# Fitting a nanobody to a tetratricopeptide repeat protein

A phenylalanine projects from a helix of this tetratricopeptide repeat protein, flanked by glutamates and close to a cluster of arginines. A nanobody was modelled against this site. All structures and effects described here came from computation, and none was confirmed by experiment.

Target: MSEFTAYAIDVASVNHEGVGTSIDGVLIDPNTLRPFINDEQAADRSMANGTPTDQVVIHMARGELALAGNLIAESRFEDPTNAHLRVLDTELTRLQGDFDRAINRLRKLVDEFSGTYYEPLMQHHLGMSFFAKGDYKAAVTRFRTALEQRQQMGSSQHLLNASAGCLRLAEERAQN

Starting nanobody: EVQLVESGGGLVQAGGSLRLSCVASGISANLNSMAWYRQPPGNERDWVATIIGERIKYADSVKGRFTVSRDNAKNTLYLQMNSLEPEDTATYYCWDLQDEIWGQGTLVTVSS

This is the structural model for those sequences.
């Protein structure tokens, strides 16, 4: 498994309406980094054809956080060591508004996976939780770290674009 | 903040039994989503069992010999280990899936 792209932000499509994702019908709000549905028919197709991870993100984008939580819990029960599901669980915590808890969970994940293939993913999402909290300087630090690590590892262009785009958004917020 | 403390480890003969305890403390402590892991000497941590709500799943190597239980009134998670084998020698950790918290571990040594 060479990359995690189900929740990747595609900054090439950054505009007034949102930032693109790898899930057809789902965009990211550049002000909050929250997912939302921009095309319900496309999202319905993505739900029907997608992985459990895709389905969780679509539920999150629809504001169906209880359903997202149930699916995450079932998925983690079936695959308890899955690092992507552990990160996705912290995204639910962020979307529920408990930014400090999400940050604390992600700091522990960064520490556990330090130096591994998974660290950049955890750094990136740690940045997203700092961004949601309004701590844009901390968000810049986390996104820059994720971008540098992804560059060193030769990560896919989608992952590089996601970290670079989030870094730019956080830098713009930190200046204001 | 939540803290997890394992106890009940020790030296036991092959074929014996041992019960480990994991006590959770702290303001938001709960045991809804927990797991047991073990780390044999010189090896990586291996998954042993997971409990989420009322559902429990075990690693194949311990099925039928190990049982997880929870006492919410005492904020304690248990691992009952029966028919112990020398291969079960490891440091045993409990883990809170929700808050990403590991306990300090308790050593179990199974002698032949």
């Amino acid at each position: 498994m060479s990359e995690f792209t189900a929740y990747a932000i595609d900054v090439a499509s950054v505009n007034h309406e949102g930032v693109g994702t790898s899930i057809d019908g789902v965009l990211i709000d550049p002000n909050t980094l929250r997912p939302f549905i921009n095309d319900e028919q496309a999202a319905d197709r993505s739900m029907a054809n997608g992985t459990p991870t895709d389905q969780v993100v679509i539920h999150m984008a629809r504001g169906e956080l209880a359903l997202a939580g149930n699916l995450i819990a079932e998925s983690r029960f079936e695959d308890p060591t899955n690092a992507h599901l552990r990160v996705l669980d912290t995204e639910l915590t962020r979307l529920q508004g408990d930014f400090d808890r999400a940050i604390n969970r992600l700091r522990k994940l960064v520490d556990e996976f330090s130096g591994t293939y998974y660290e950049p993913l955890m750094q990136h999402h740690l940045g997203m939780s700092f961004f949601a909290k309004g701590d844009y300087k901390a968000a810049v630090t986390r996104f820059r770290t994720a971008l540098e690590q992804r560059q060193q590892m030769g990560s896919s262009q989608h992952l590089l674009n996601a970290s670079a785009g989030c870094l730019r958004l956080a830098e713009e917020r930190a200046q204001n | 903040e939540v803290q997890l403390v394992e106890s009940g480890g020790g030296l036991v003969q092959a074929g014996g039994s041992l019960r480990l305890s994991c006590v959770a403390s702290g303001i938001s402590a709960n045991l809804n989503s927990m797991a047991w892991y073990r780390q044999p000497p010189g090896n990586e941590r291996d998954w042993v069992a997971t409990i989420i709500g009322e559902r429990i799943k075990y690693a194949d190597s311990v099925k039928g010999r190990f049982t997880v239980s929870r006492d919410n009134a005492k904020n304690t998670l248990y691992l009952q280990m029966n028919s112990l084998e020398p291969e079960d020698t490891a440091t045993y950790y409990c883990w809170d899936l929700q808050d990403e918290i590991w306990g300090q571990g308790t050593l179990v040594t199974v002698s032949s």

Residues are numbered sequentially, without an antibody scheme. Mutations always refer to the binder, and each variant was compared with the template, the best design up to that point.

## The acidic tip of CDR3

The first variant was R55K+D99E. In CDR2, R55 lay against target F77 and paired with target E78; in CDR3, D99 formed a salt bridge with target R101 and a backbone hydrogen bond to target K108. The pair was predicted to be neutral, and the template stayed. K55 retained only the F77 contact and E99 only the salt bridge, so preserving the charges may have sufficed.

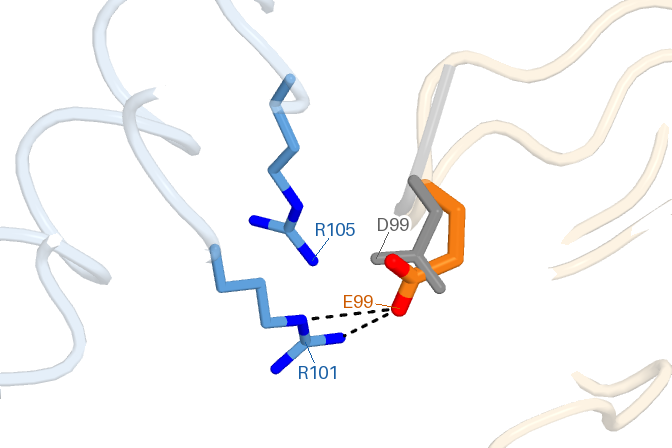
D99E beside target R101 and R105, with the old side chain gray, the new one orange and target residues blue. In every panel, a dashed line is a polar contact in that particular model; some don't hold up in repeat predictions, and the text doesn't count them.

T50F+E100W came next. T50 only grazed target F77 and P80, whereas E100 bridged to target R76 and R86 and nestled against R105, K108 and L109, near the like-charged E112. The predicted effect was strongly negative. No reliable pose emerged, possibly because a bulky, uncharged ring suited this basic pocket poorly.

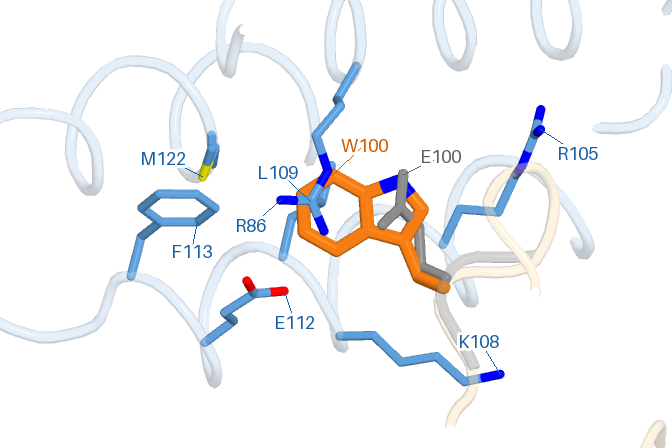
E100W laid onto the template's pose, among target R86, R105, K108, L109 and E112.

Q98K+E100D+I101V shortened that glutamate and altered Q98, whose backbone bonded to target R105, and I101, which brushed target K108. Predicted binding was much weaker, and the binder could not be placed with confidence. Aspartate preserved the charge, so repulsion between K98 and the target's arginines was one plausible cause.

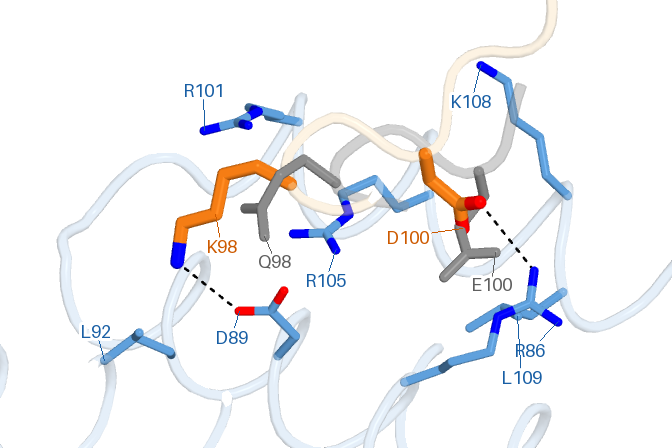
E100D and Q98K near target R86, R101, R105 and K108.

D99W+E100Y put aromatic rings in place of the acids that paired with target R101, R76 and R86. It was predicted to be highly deleterious. Its pose was uncertain, probably reflecting the loss of negative charge opposite a positive surface.

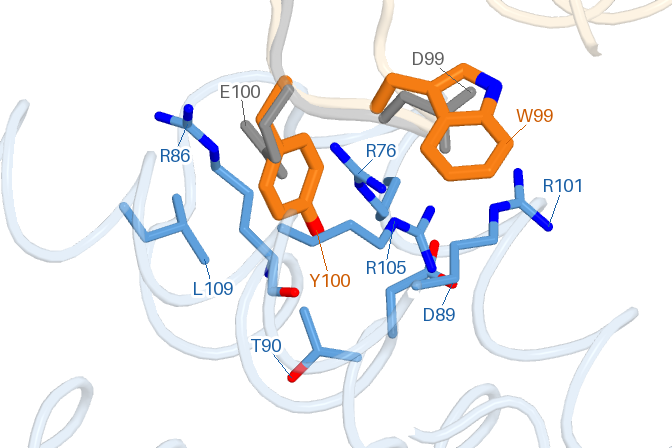
E100Y and D99W laid onto the template's pose, near target R76, R86, R101 and R105.

## CDR3 along the arginine cluster

In G53D+L97E, the CDR2 glycine had no lasting target contact, while L97 rested on target R76 and bonded to it through the backbone. The variant was expected to be a stronger binder and became the template. D53 made no lasting contact either. E97 formed a salt bridge with R76 and a backbone bond to target R105, E100 switched from R76 to R105, and the Q98 backbone reached target R101. An extra acid may have let the loop engage more of the cluster, although neither mutation was tried alone.

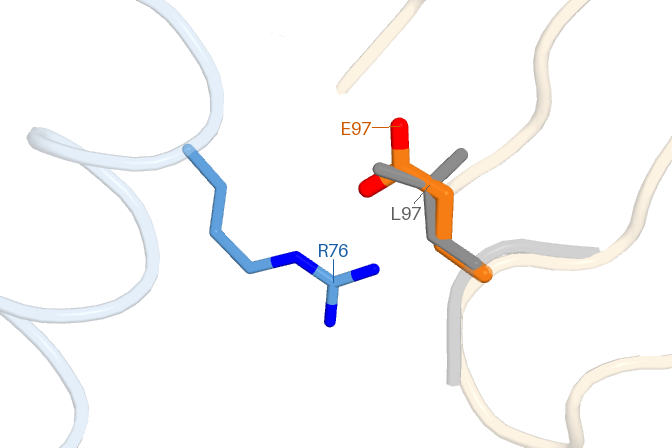
L97E beside target R76.

K57S+E100L replaced K57, which lay on target F77 and bonded to the side chain and backbone of E78, along with E100, now paired with target R86 and R105. This was predicted to destabilize the complex severely. No dependable pose remained, perhaps because charge pairing was removed from both CDRs at once.

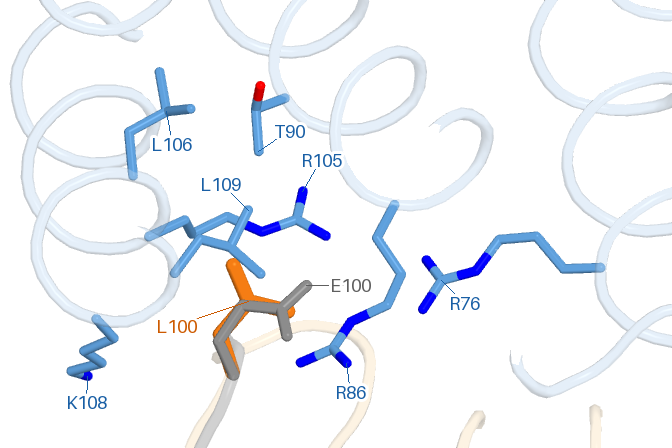
E100L laid onto the template's pose, among target R86, R105, K108 and L109.

W95Y+Q98L+I101N stayed within CDR3. W95 leaned on target R86, the Q98 backbone bonded to target R101 and R105, and I101 scarcely reached target K108. The predicted effect was positive, so all three were carried forward. Y95 added a hydrogen bond to R86, binder N101 gained one to K108, and L98 kept the backbone bonds. E97 traded its salt bridge with target R76 for a backbone bond. Polar groups able to accept hydrogen bonds from basic side chains likely helped.

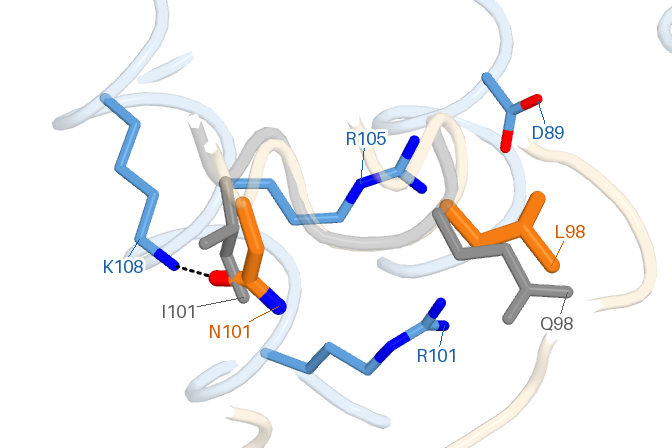
Q98L and I101N near target D89, R101, R105 and K108.

## CDR2 and the phenylalanine patch

R55F+D99W removed R55, by then paired with target E74 and lying on F77, and D99, the partner of target R101 and K108. Predicted binding was far weaker. The model found no convincing pose, suggesting that aromatic bulk could not replace the lost charge pairs.

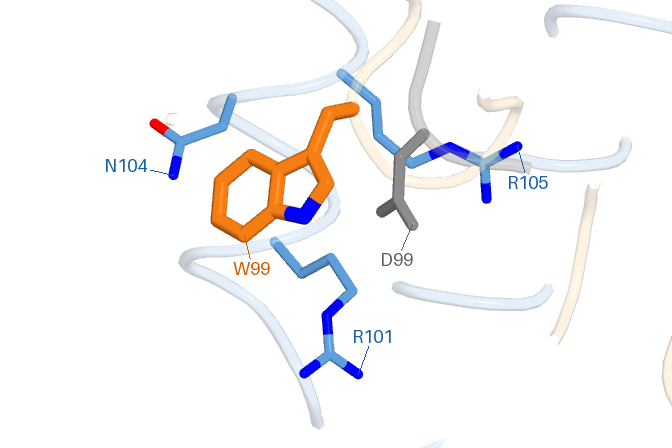
D99W near target R101, N104 and R105.

A29S+I52M changed a CDR1 alanine without stable target contacts and a CDR2 isoleucine that sat against target A73 and F77. The combination was predicted to be beneficial and became the template. S29 still had no stable contact, and M52 covered the same residues. Binder K57 gained a salt bridge with target E78, while E97 stopped leaning on target R76. Flexible methionine may have fitted the patch better, but the contacts offered no clear explanation.

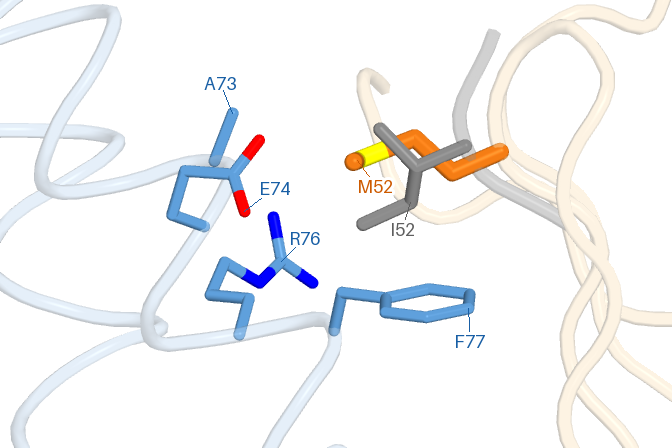
I52M beside target A73, E74, R76 and F77.

T50W+E100Q enlarged the threonine at the edge of target F77 and P80 and neutralized the partner of target R86 and R105. A much weaker binder was expected. W50 did reach target R76, F77 and P80, and Q100 hydrogen-bonded to R105, but the salt bridges at position 100 vanished and Y95 no longer rested on R86. Since glutamine nearly matches glutamate in shape, the missing charge was a likely cause, though W50 may also have crowded the interface.

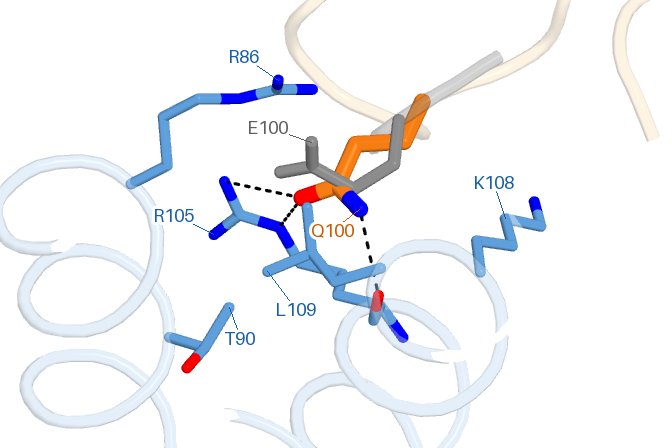
E100Q among target R86, R105, K108 and L109.

R55N+I56D altered the arginine touching target E74 and F77 and its neighbor, which only skimmed F77. The predicted effect was sharply negative. The binder adopted a different pose, in which neither new residue held a target contact. Losing a long, basic side chain and adding an acid near the target's glutamates could both have contributed.

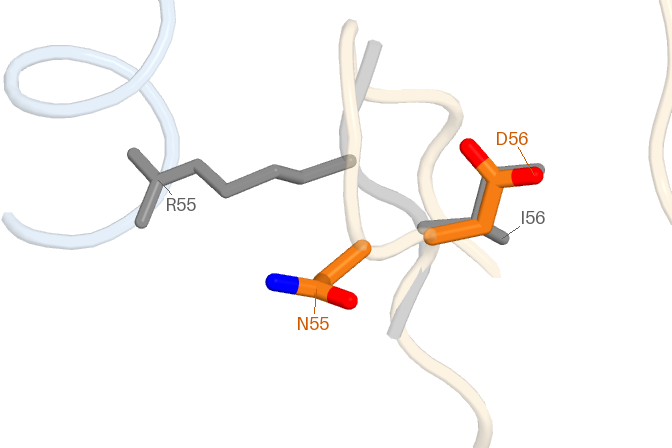
R55N and I56D, with the template laid onto the variant's pose and no target residue near enough to be drawn.

## The CDR3 backbone and its side chains

L98F+N101S changed the leucine whose backbone bonded to target R101 and R105 and the asparagine bonded to target K108. Predicted binding was essentially unchanged, and the template was retained. Those bonds survived, and F98 also lay against R101. Gains elsewhere, including a salt bridge from binder E1 to K108, may have been offset by the loss of the one between binder K57 and target E78.

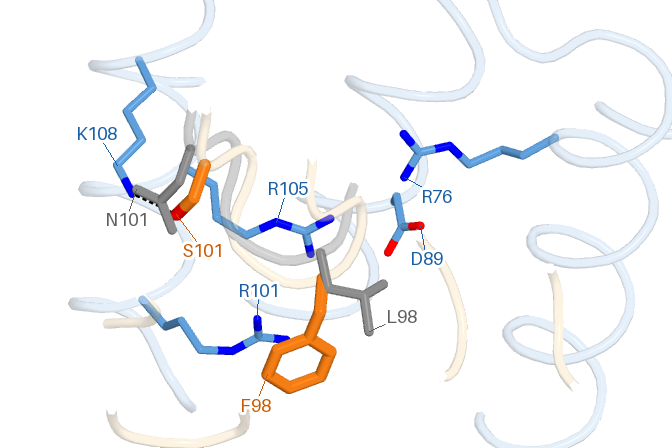
L98F and N101S near target R101, R105 and K108.

Y95P+L98S replaced the tyrosine bonded to target R86 and the leucine whose backbone held target R101 and R105. It was predicted to destabilize the complex greatly. P95 lost contact, and S98 held only R105. Binder D99 moved from target R101 and K108 to R76 and R86, and E100 lost its salt bridge with R105. Proline may have distorted the loop from its base.

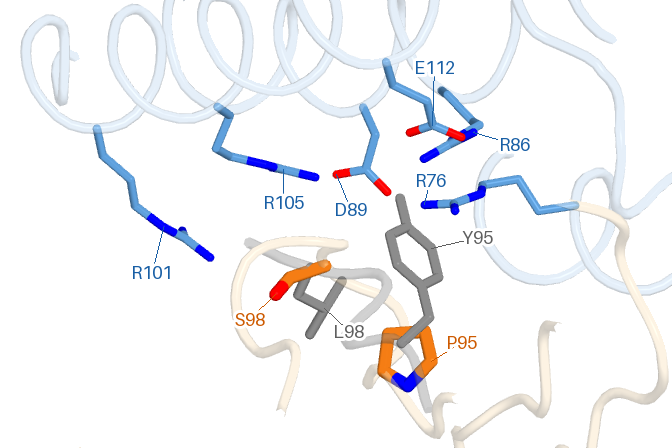
L98S and Y95P near target R76, R86, R101 and R105.

M52F+D99E+E100D changed the methionine on target A73 and F77 and the acids paired with target R101, R86 and R105. The set was predicted to be neutral and was not adopted. F52 covered the same patch, and both acids kept their salt bridges. The shorter D100 no longer touched target K108, but neither did it sit close to E112. Charge apparently mattered more than length here, which also made E100D an unlikely sole cause of the Q98K+E100D+I101V result.

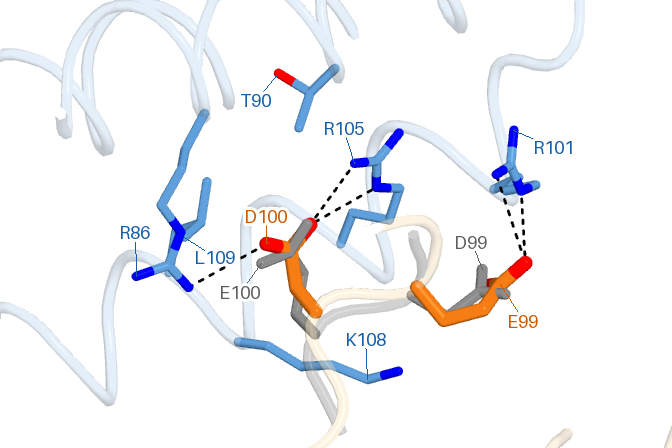
E100D and D99E near target R86, R101, R105 and K108.

Y95W+E97L+L98R restored two starting residues and introduced an arginine. Y95 had bonded to target R86, the E97 backbone to target R76 and R105, and the L98 backbone to target R101 and R105. The outcome was predicted to be strongly deleterious. W95 lost the hydrogen bond, L97 and E100 lost their respective backbone bond and salt bridge to R105, and R98 placed positive charge beside R101. Repulsion probably compounded the reversal of earlier changes.

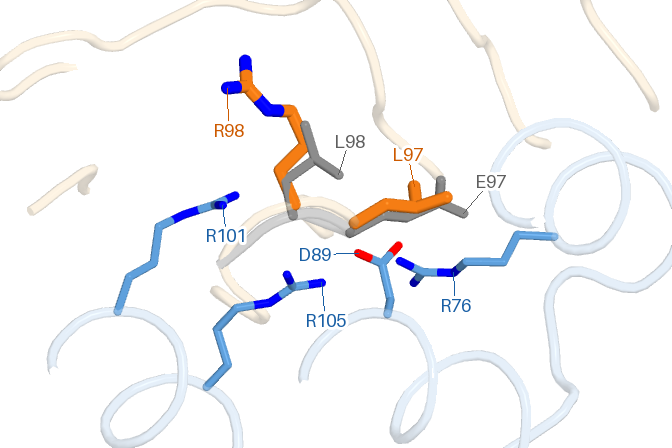
L98R and E97L near target R76, R101 and R105.

## What the target wants

The best design carried A29S+I52M+G53D+W95Y+L97E+Q98L+I101N. It had a confidently modelled interface and was expected to be a far stronger binder than the starting nanobody.

Final nanobody: EVQLVESGGGLVQAGGSLRLSCVASGISSNLNSMAWYRQPPGNERDWVATIMDERIKYADSVKGRFTVSRDNAKNTLYLQMNSLEPEDTATYYCYDELDENWGQGTLVTVSS

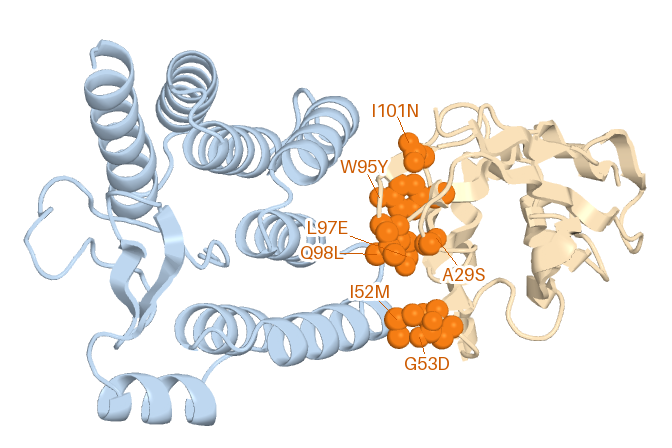
The final complex, with the target pale blue, the binder pale orange and the mutated side chains as orange spheres.

The predictions favored an acidic CDR3 against target R76, R86, R101, R105 and K108. Binder positions 99 and 100 suited either aspartate or glutamate, and the best design also had glutamate at 97. Position 98 bonded through its backbone and accepted leucine or phenylalanine. Tyrosine at 95 and a small polar residue at 101 supplied hydrogen bonds to target R86 and K108.

Around target F77, the predictions favored a hydrophobic residue at binder position 52 and long, basic side chains at 55 and 57, facing target E74 and E78. Framework W47 rested on target P80 and T81, and W102 on E112, though neither was varied.

Because mutations always came in groups, individual effects remained inferences. With that caution, the predictions argued against uncharged residues at 55, 57, 99 or 100, positive charge at 98, proline at 95, an acid at 56 and large rings at 50.